A minibinder against a streptococcal DUF1934 protein

The starting design was a 66-residue minibinder that rested a helix, parts of two strands and a loop against the strands and neighbouring loops of its target, a DUF1934 family protein from an unclassified Streptococcus. Binding was never measured, and all structures and outcomes here are computed predictions.

Target sequence: MTSIPLKENLFREKMTAVRIVHAETGQLLGSANSMDFYPNTLSLFAIVDFFKIKPRTNYVLTVTVILPENGANLLYATRVNLEEEKINYRDEQGYGLANGSFDFQLSLNTKTDCLLLFSLIDEEGNELDTAYNYFKFI

Starting design: MKKKKKQPVEISLSDEKGKPKTFYFEYEEDDEDKNGTFRAKGTIAKITEKEYKAFRKALVKLFKSK

Co-folded model of the target and the binder:
């Protein structure tokens, strides 16, 4: 047993980075965000970097918002199936690097801490990776 | 100008006692690319790890039928 807990399949089928920007301005969503009013709905744009995914494979990516008092709500789900030309530096088994982007909306009823959970899911429903993105809305 | 077809989607799971638990989502086809994506919204709060695994399998199955 290692002294550092590691994810399974450590060097394949992961999300290297997730960037979340305001869709209207392209500005990164800050760790602290002042809102003009509540309730409010943000239009956001996510950019996800994939590490070692296969071409022509039906992955599912989900975005879930988790709020301290309201639990989890699914905001977005998409199939991710990329042609070989969209995947760079493919190894002998066809695994390579890619990115994807999409818009989604986040509705907030009041000031809150917020977790945007990105989950990458394989064809069998196994959760291959998760990315935790924390934000505060003031 | 974007045209979207919204439709309700149900995902039904059995809870720990075998009773059905149903989650309701809106499905909206992405008419832009070849990935066949859709936008879904719904509440999945207060589900067990086993129910969440079943939900993921149901979601994958839904995307295969599309």

On the binder's strands, F25 and A40 lay against target L74, while loop residues I44 and A45 met target A72 and G71, respectively. Along the binder's helix, Y52, R56 and V60 faced the target stretch from I121 to E127, and L59 and F63 covered target V60 and A77. Each trial edited the baseline, meaning the best design so far, and was compared with it.

Trial 1, G42V, was expected to reduce affinity. This glycine in the binder's loop had only grazed target N73 and L74, yet with valine the binder could not be placed reliably. The loop may have lacked room for a branched side chain.

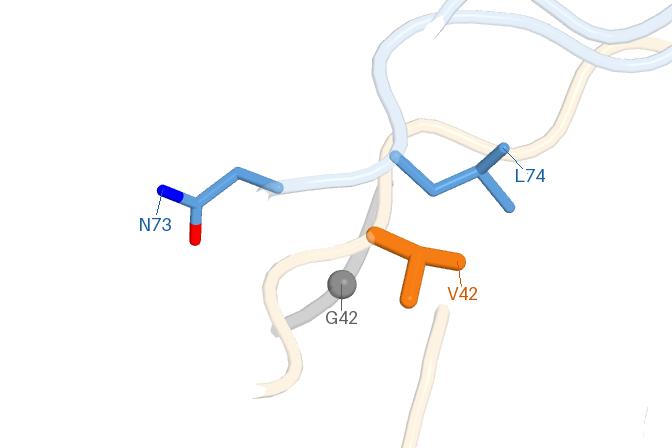
Binder edit G42V overlaid on the baseline pose near target N73 and L74, with the old residue in gray, the new in orange and the target's in blue. These views use one predicted model apiece and draw its polar contacts as dashes; the text goes by what most predictions agree on, which may be fewer bonds.

Trial 2 made G42A, which also lowered the expected affinity and left the binding pose uncertain. Since even a methyl group was unfavorable near target N73 and L74, the loop probably needed glycine's small size or its unusual backbone angles.

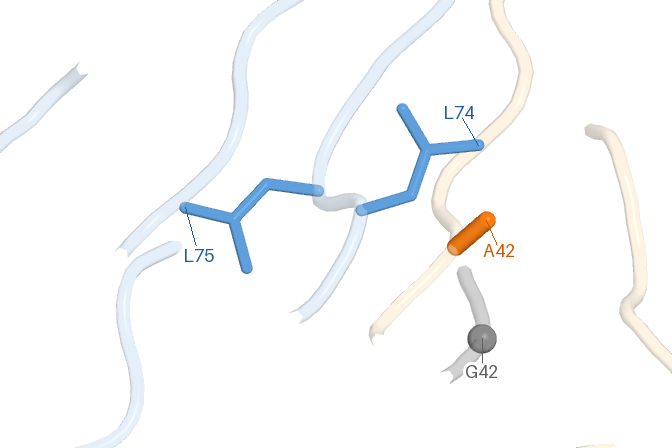
Binder edit G42A overlaid on the baseline pose near target L74 and L75.

In trial 3, A40L left predicted affinity about the same and was not kept. On the binder's third strand, leucine leaned on target L75 where alanine had touched L74. Binder T37 gained a hydrogen bond to target T78 while binder A45 parted from target G71, perhaps an even trade.

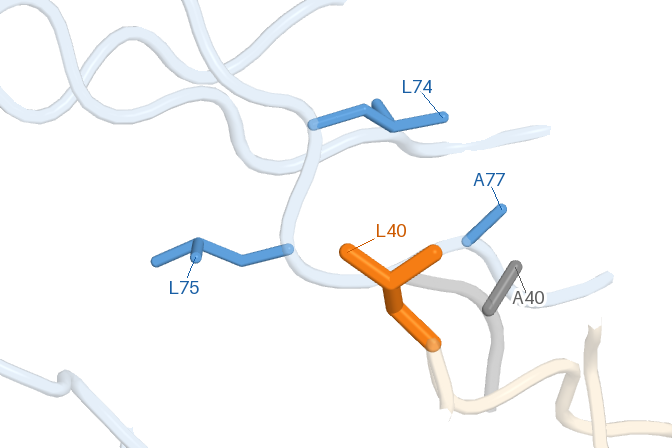
Binder edit A40L with target L74, L75 and A77.

Trial 4 combined G36Q+F38L+T43E and was expected to enhance affinity. On the binder's third strand, G36 and F38 had barely reached the target. Now Q36 lay against target R79, paired with its backbone and hydrogen-bonded to target T78, and L38 paired with the backbone of target A77, as neighbouring strands do in a sheet. In the binder's loop, T43 had brushed target A72 and N73, whereas E43 made no lasting contact. Better strand pairing plausibly outweighed small losses at binder A45, L59 and F63, though no single edit could be credited. All three entered the baseline.

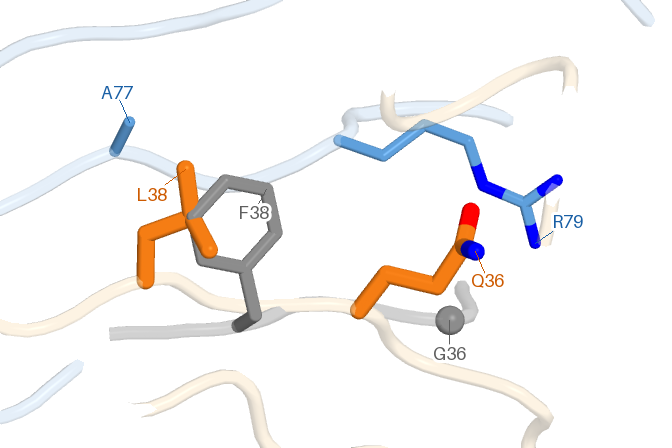
Binder edits G36Q+F38L with target A77 and R79.

With L59K in trial 5, expected affinity fell sharply. The leucine on the binder's helix had rested on target A77, and with lysine no dependable pose emerged. Burying a charge against this nonpolar patch was the likely cost.

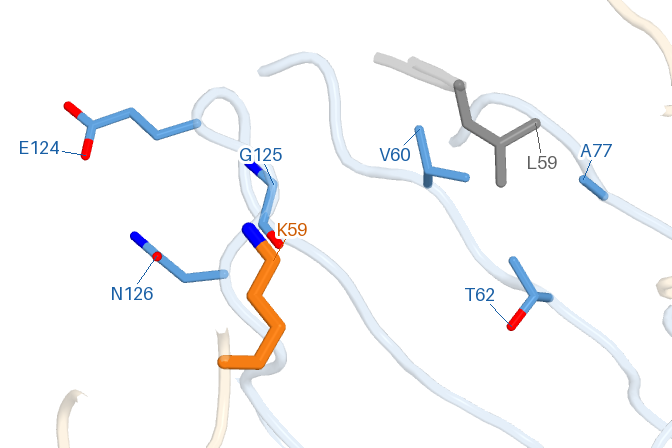
Binder edit L59K overlaid on the baseline pose near target V60, T62 and A77.

Trial 6, L38V, was predicted to reduce affinity. The strand kept its backbone bond to target A77, but neighbouring binder R39 lost a salt bridge to target D103. Valine, which branches closer to the backbone, may have nudged the strand, and a new backbone bond between binder A45 and target A72 apparently did not compensate.

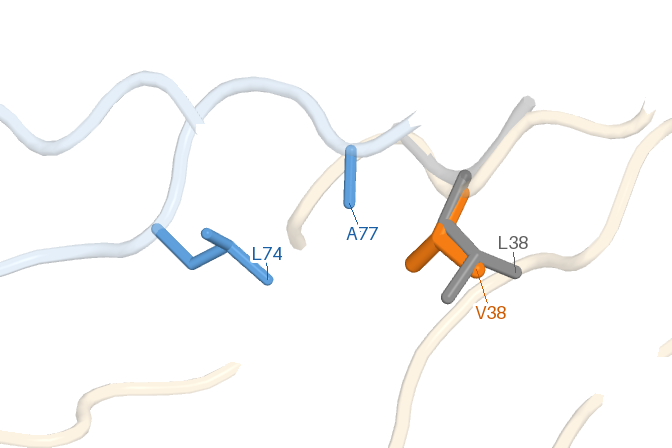
Binder edit L38V with target L74 and A77.

Trial 7 introduced Q36L+R56M+V60Y, and a large reduction in affinity was expected. Binder Q36 had bonded to target T78 and R79, binder R56 had lain across target I121 and E127 while bonding to the G125 backbone, and binder V60 had touched target E123. The variant had no trustworthy pose. Losing two polar side chains or adding a bulky ring could each have been responsible.

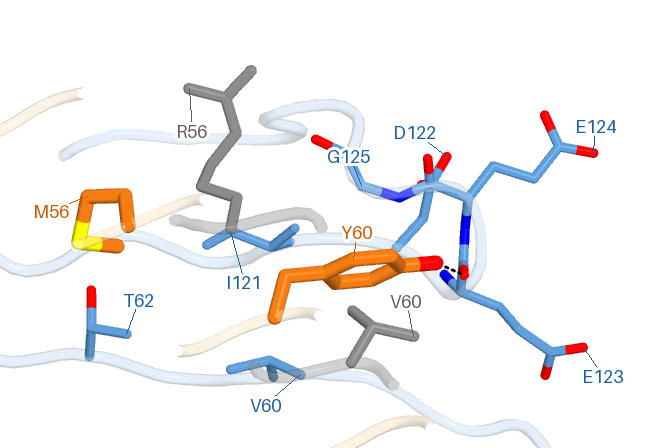
Binder edits R56M+V60Y with target V60, T62 and I121 through G125.

In trial 8, A45L made no appreciable difference to predicted affinity and was set aside. Alanine in the binder's loop had skimmed target A72 and N73, and leucine only skimmed A72, so its extra nonpolar surface seemed to go unused.

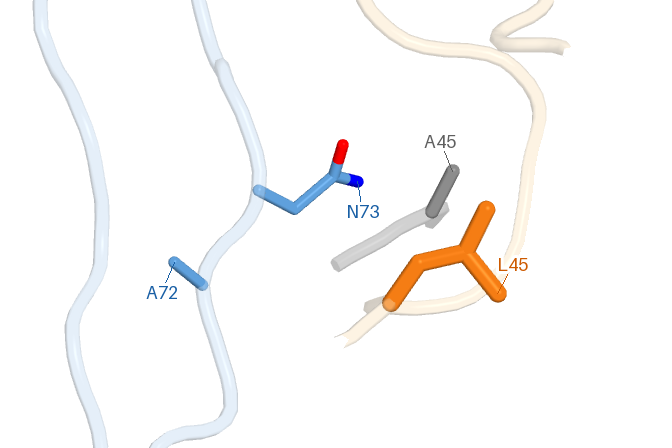
Binder edit A45L with target A72 and N73.

Trial 9, A45T, likewise left expected affinity level and was not retained. Threonine formed a hydrogen bond to target N73, but through its backbone, a contact that requires no particular side chain.

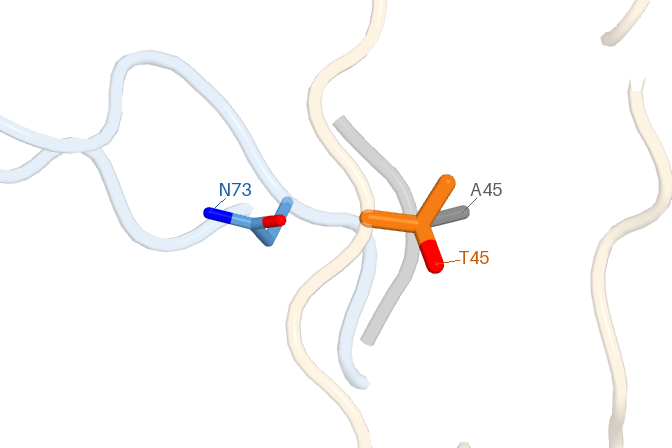
Binder edit A45T with target N73.

Trial 10 made A45G+K46R+F63R, which was expected to reduce affinity greatly. In the binder's loop, A45 had made only glancing contact and K46 had touched target N70, while F63 on the helix had spread over target V60, A77, T78 and R79. Afterwards the binder's placement was uncertain. Swapping that ring for a positive charge beside target R79 was a plausible cause, but F63R was never tried alone.

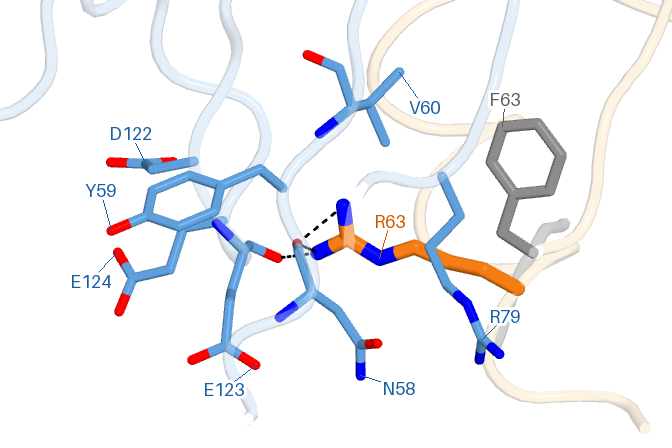
Binder edit F63R with target V60, R79 and D122 through E124.

Predicted affinity held steady with A45H in trial 11, so alanine stayed. Like threonine, histidine bonded to target N73 through its backbone, again suggesting that the side chain here mattered little.

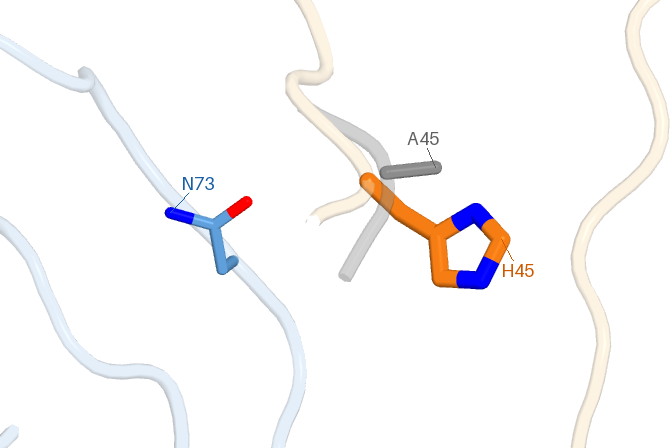
Binder edit A45H with target N73.

Trial 12 made K46R alone, with essentially no change in expected affinity, and it was not adopted. Lysine had touched target N70, whereas arginine also reached G71 and bonded to the backbones of target E69 and N70. These extra contacts, and others on the binder's helix, brought no evident benefit. The result did suggest that K46R by itself had not caused the drop in trial 10.

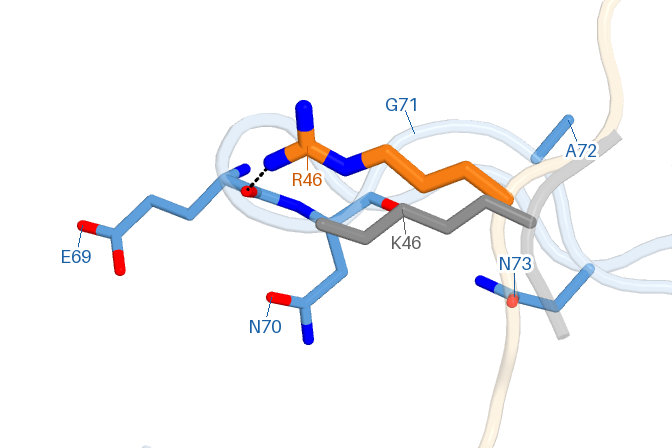
Binder edit K46R with target E69 through N73.

Trial 13, Y52W, was expected to enhance affinity greatly. Tyrosine on the binder's helix had hydrogen-bonded to target S119 and E127. Tryptophan kept a bond to E127 and pressed against both it and target T62, so the larger ring probably filled the site better while still offering a hydrogen-bond donor. Along the helix, binder R56 gained a salt bridge to target E127, binder L59 regained target V60, and binder K64 bonded to the backbone of target E123, although binder F63 lost touch with target R79. The edit joined the baseline.

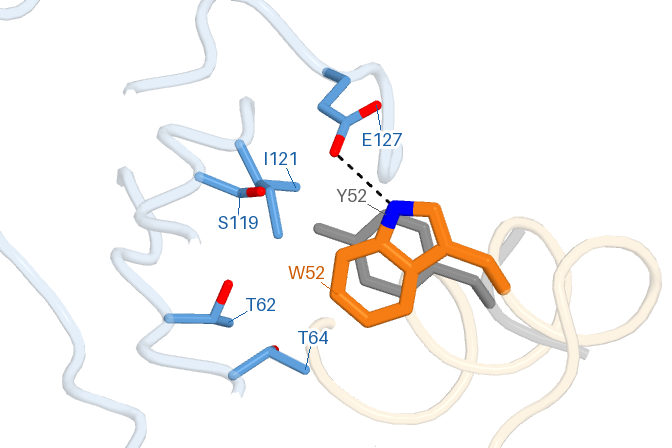
Binder edit Y52W with target T62, T64, S119, I121 and E127.

In trial 14, K34N was neutral for predicted affinity and was dropped. At this position on the binder's third strand, both residues bonded to target R79 through their backbone, which may explain the tolerance.

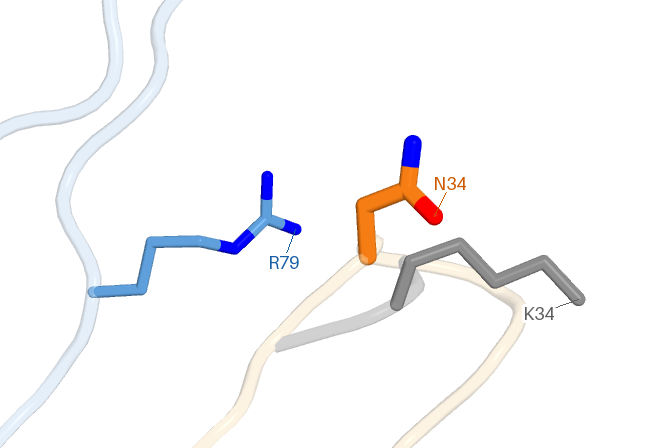
Binder edit K34N with target R79.

Trial 15 made I44N, and expected affinity rose. Isoleucine in the binder's loop had simply rested against target N73, whereas asparagine hydrogen-bonded to it through its own backbone. A smaller, polar residue may have let the loop settle better against this polar neighbour. Binder R56 no longer lay against target G125, but the edit was carried forward.

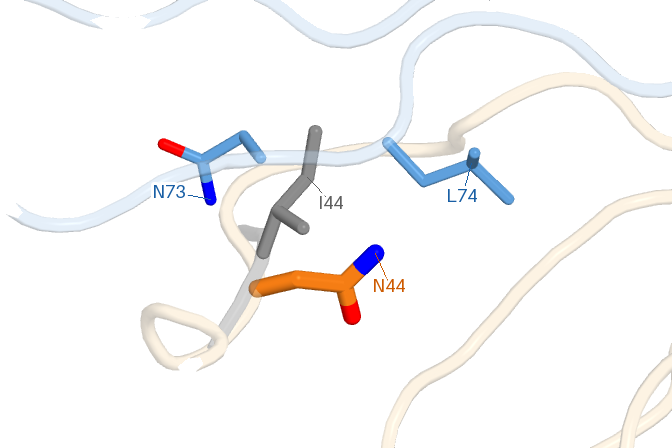
Binder edit I44N with target N73 and L74.

Trial 16, K64R, was expected to leave affinity much as it was, and lysine remained. Both residues reached from the binder's helix to the backbone of target E123, so either donor seemed adequate.

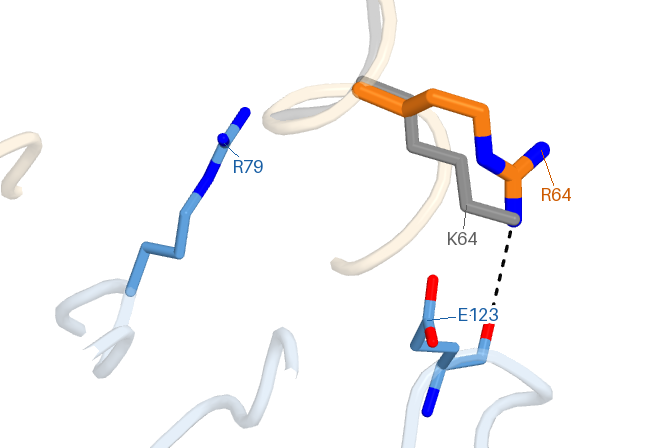
Binder edit K64R with target R79 and E123.

Trial 17 combined I11F+F55L+K66N, which was predicted to reduce affinity severely. Position 11, on the binder's first strand, had no stable target contact before or after. Binder L55 touched target L74 from the helix as F55 had, and binder N66 merely brushed target R79. Binder N44 and K46 lost their bonds to target N73, while binder I47 gained contact with target N73 and L74. Altered packing within the binder may have shifted that loop, but the contacts did not reveal which edit was responsible.

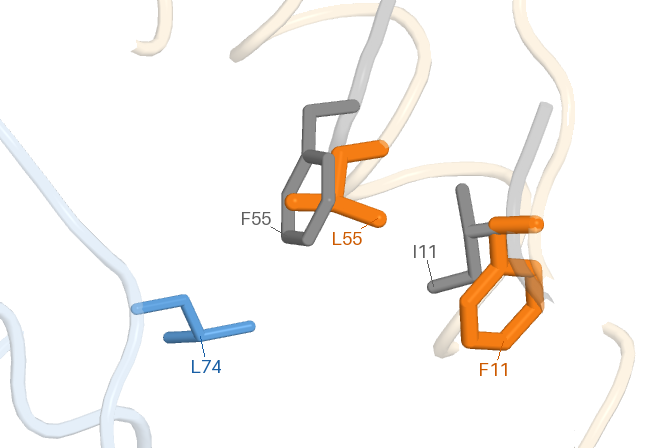
Binder edits I11F+F55L with target L74.

The best design overall came from trial 15 and carried G36Q+F38L+T43E+I44N+Y52W. Its interface was modelled with confidence, and its expected affinity was far above that of the starting design.

Final design: MKKKKKQPVEISLSDEKGKPKTFYFEYEEDDEDKNQTLRAKGENAKITEKEWKAFRKALVKLFKSK

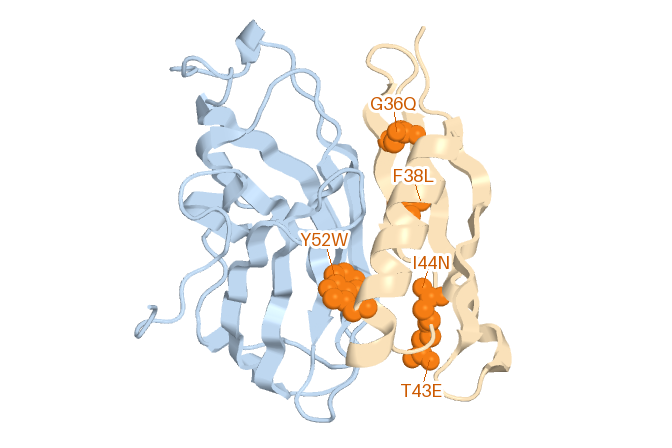
The final complex, with the target in pale blue, the binder in pale orange and side chains that differ from the start as orange spheres.

Against this target, the predictions favored a binder strand that paired its backbone with target L75, A77 and R79 through positions 40, 38 and 36, with binder R39 reaching target D103. Binder Q36 and L38 arrived in a favorable group with E43, and leucine was preferred to valine at 38. In the following loop, the predictions favored glycine over alanine or valine at 42 and asparagine over isoleucine at 44. Single edits at binder positions 34, 40, 45, 46 and 64 made little difference.

On the binder's helix, the predictions favored tryptophan at 52 against target E127, and nonpolar leucine rather than charged lysine at 59, over target V60 and A77. They also supported keeping binder R56 beside target E127, binder F55 on target L74 and binder F63 on the nonpolar patch, with less certainty, because these were replaced only alongside other edits.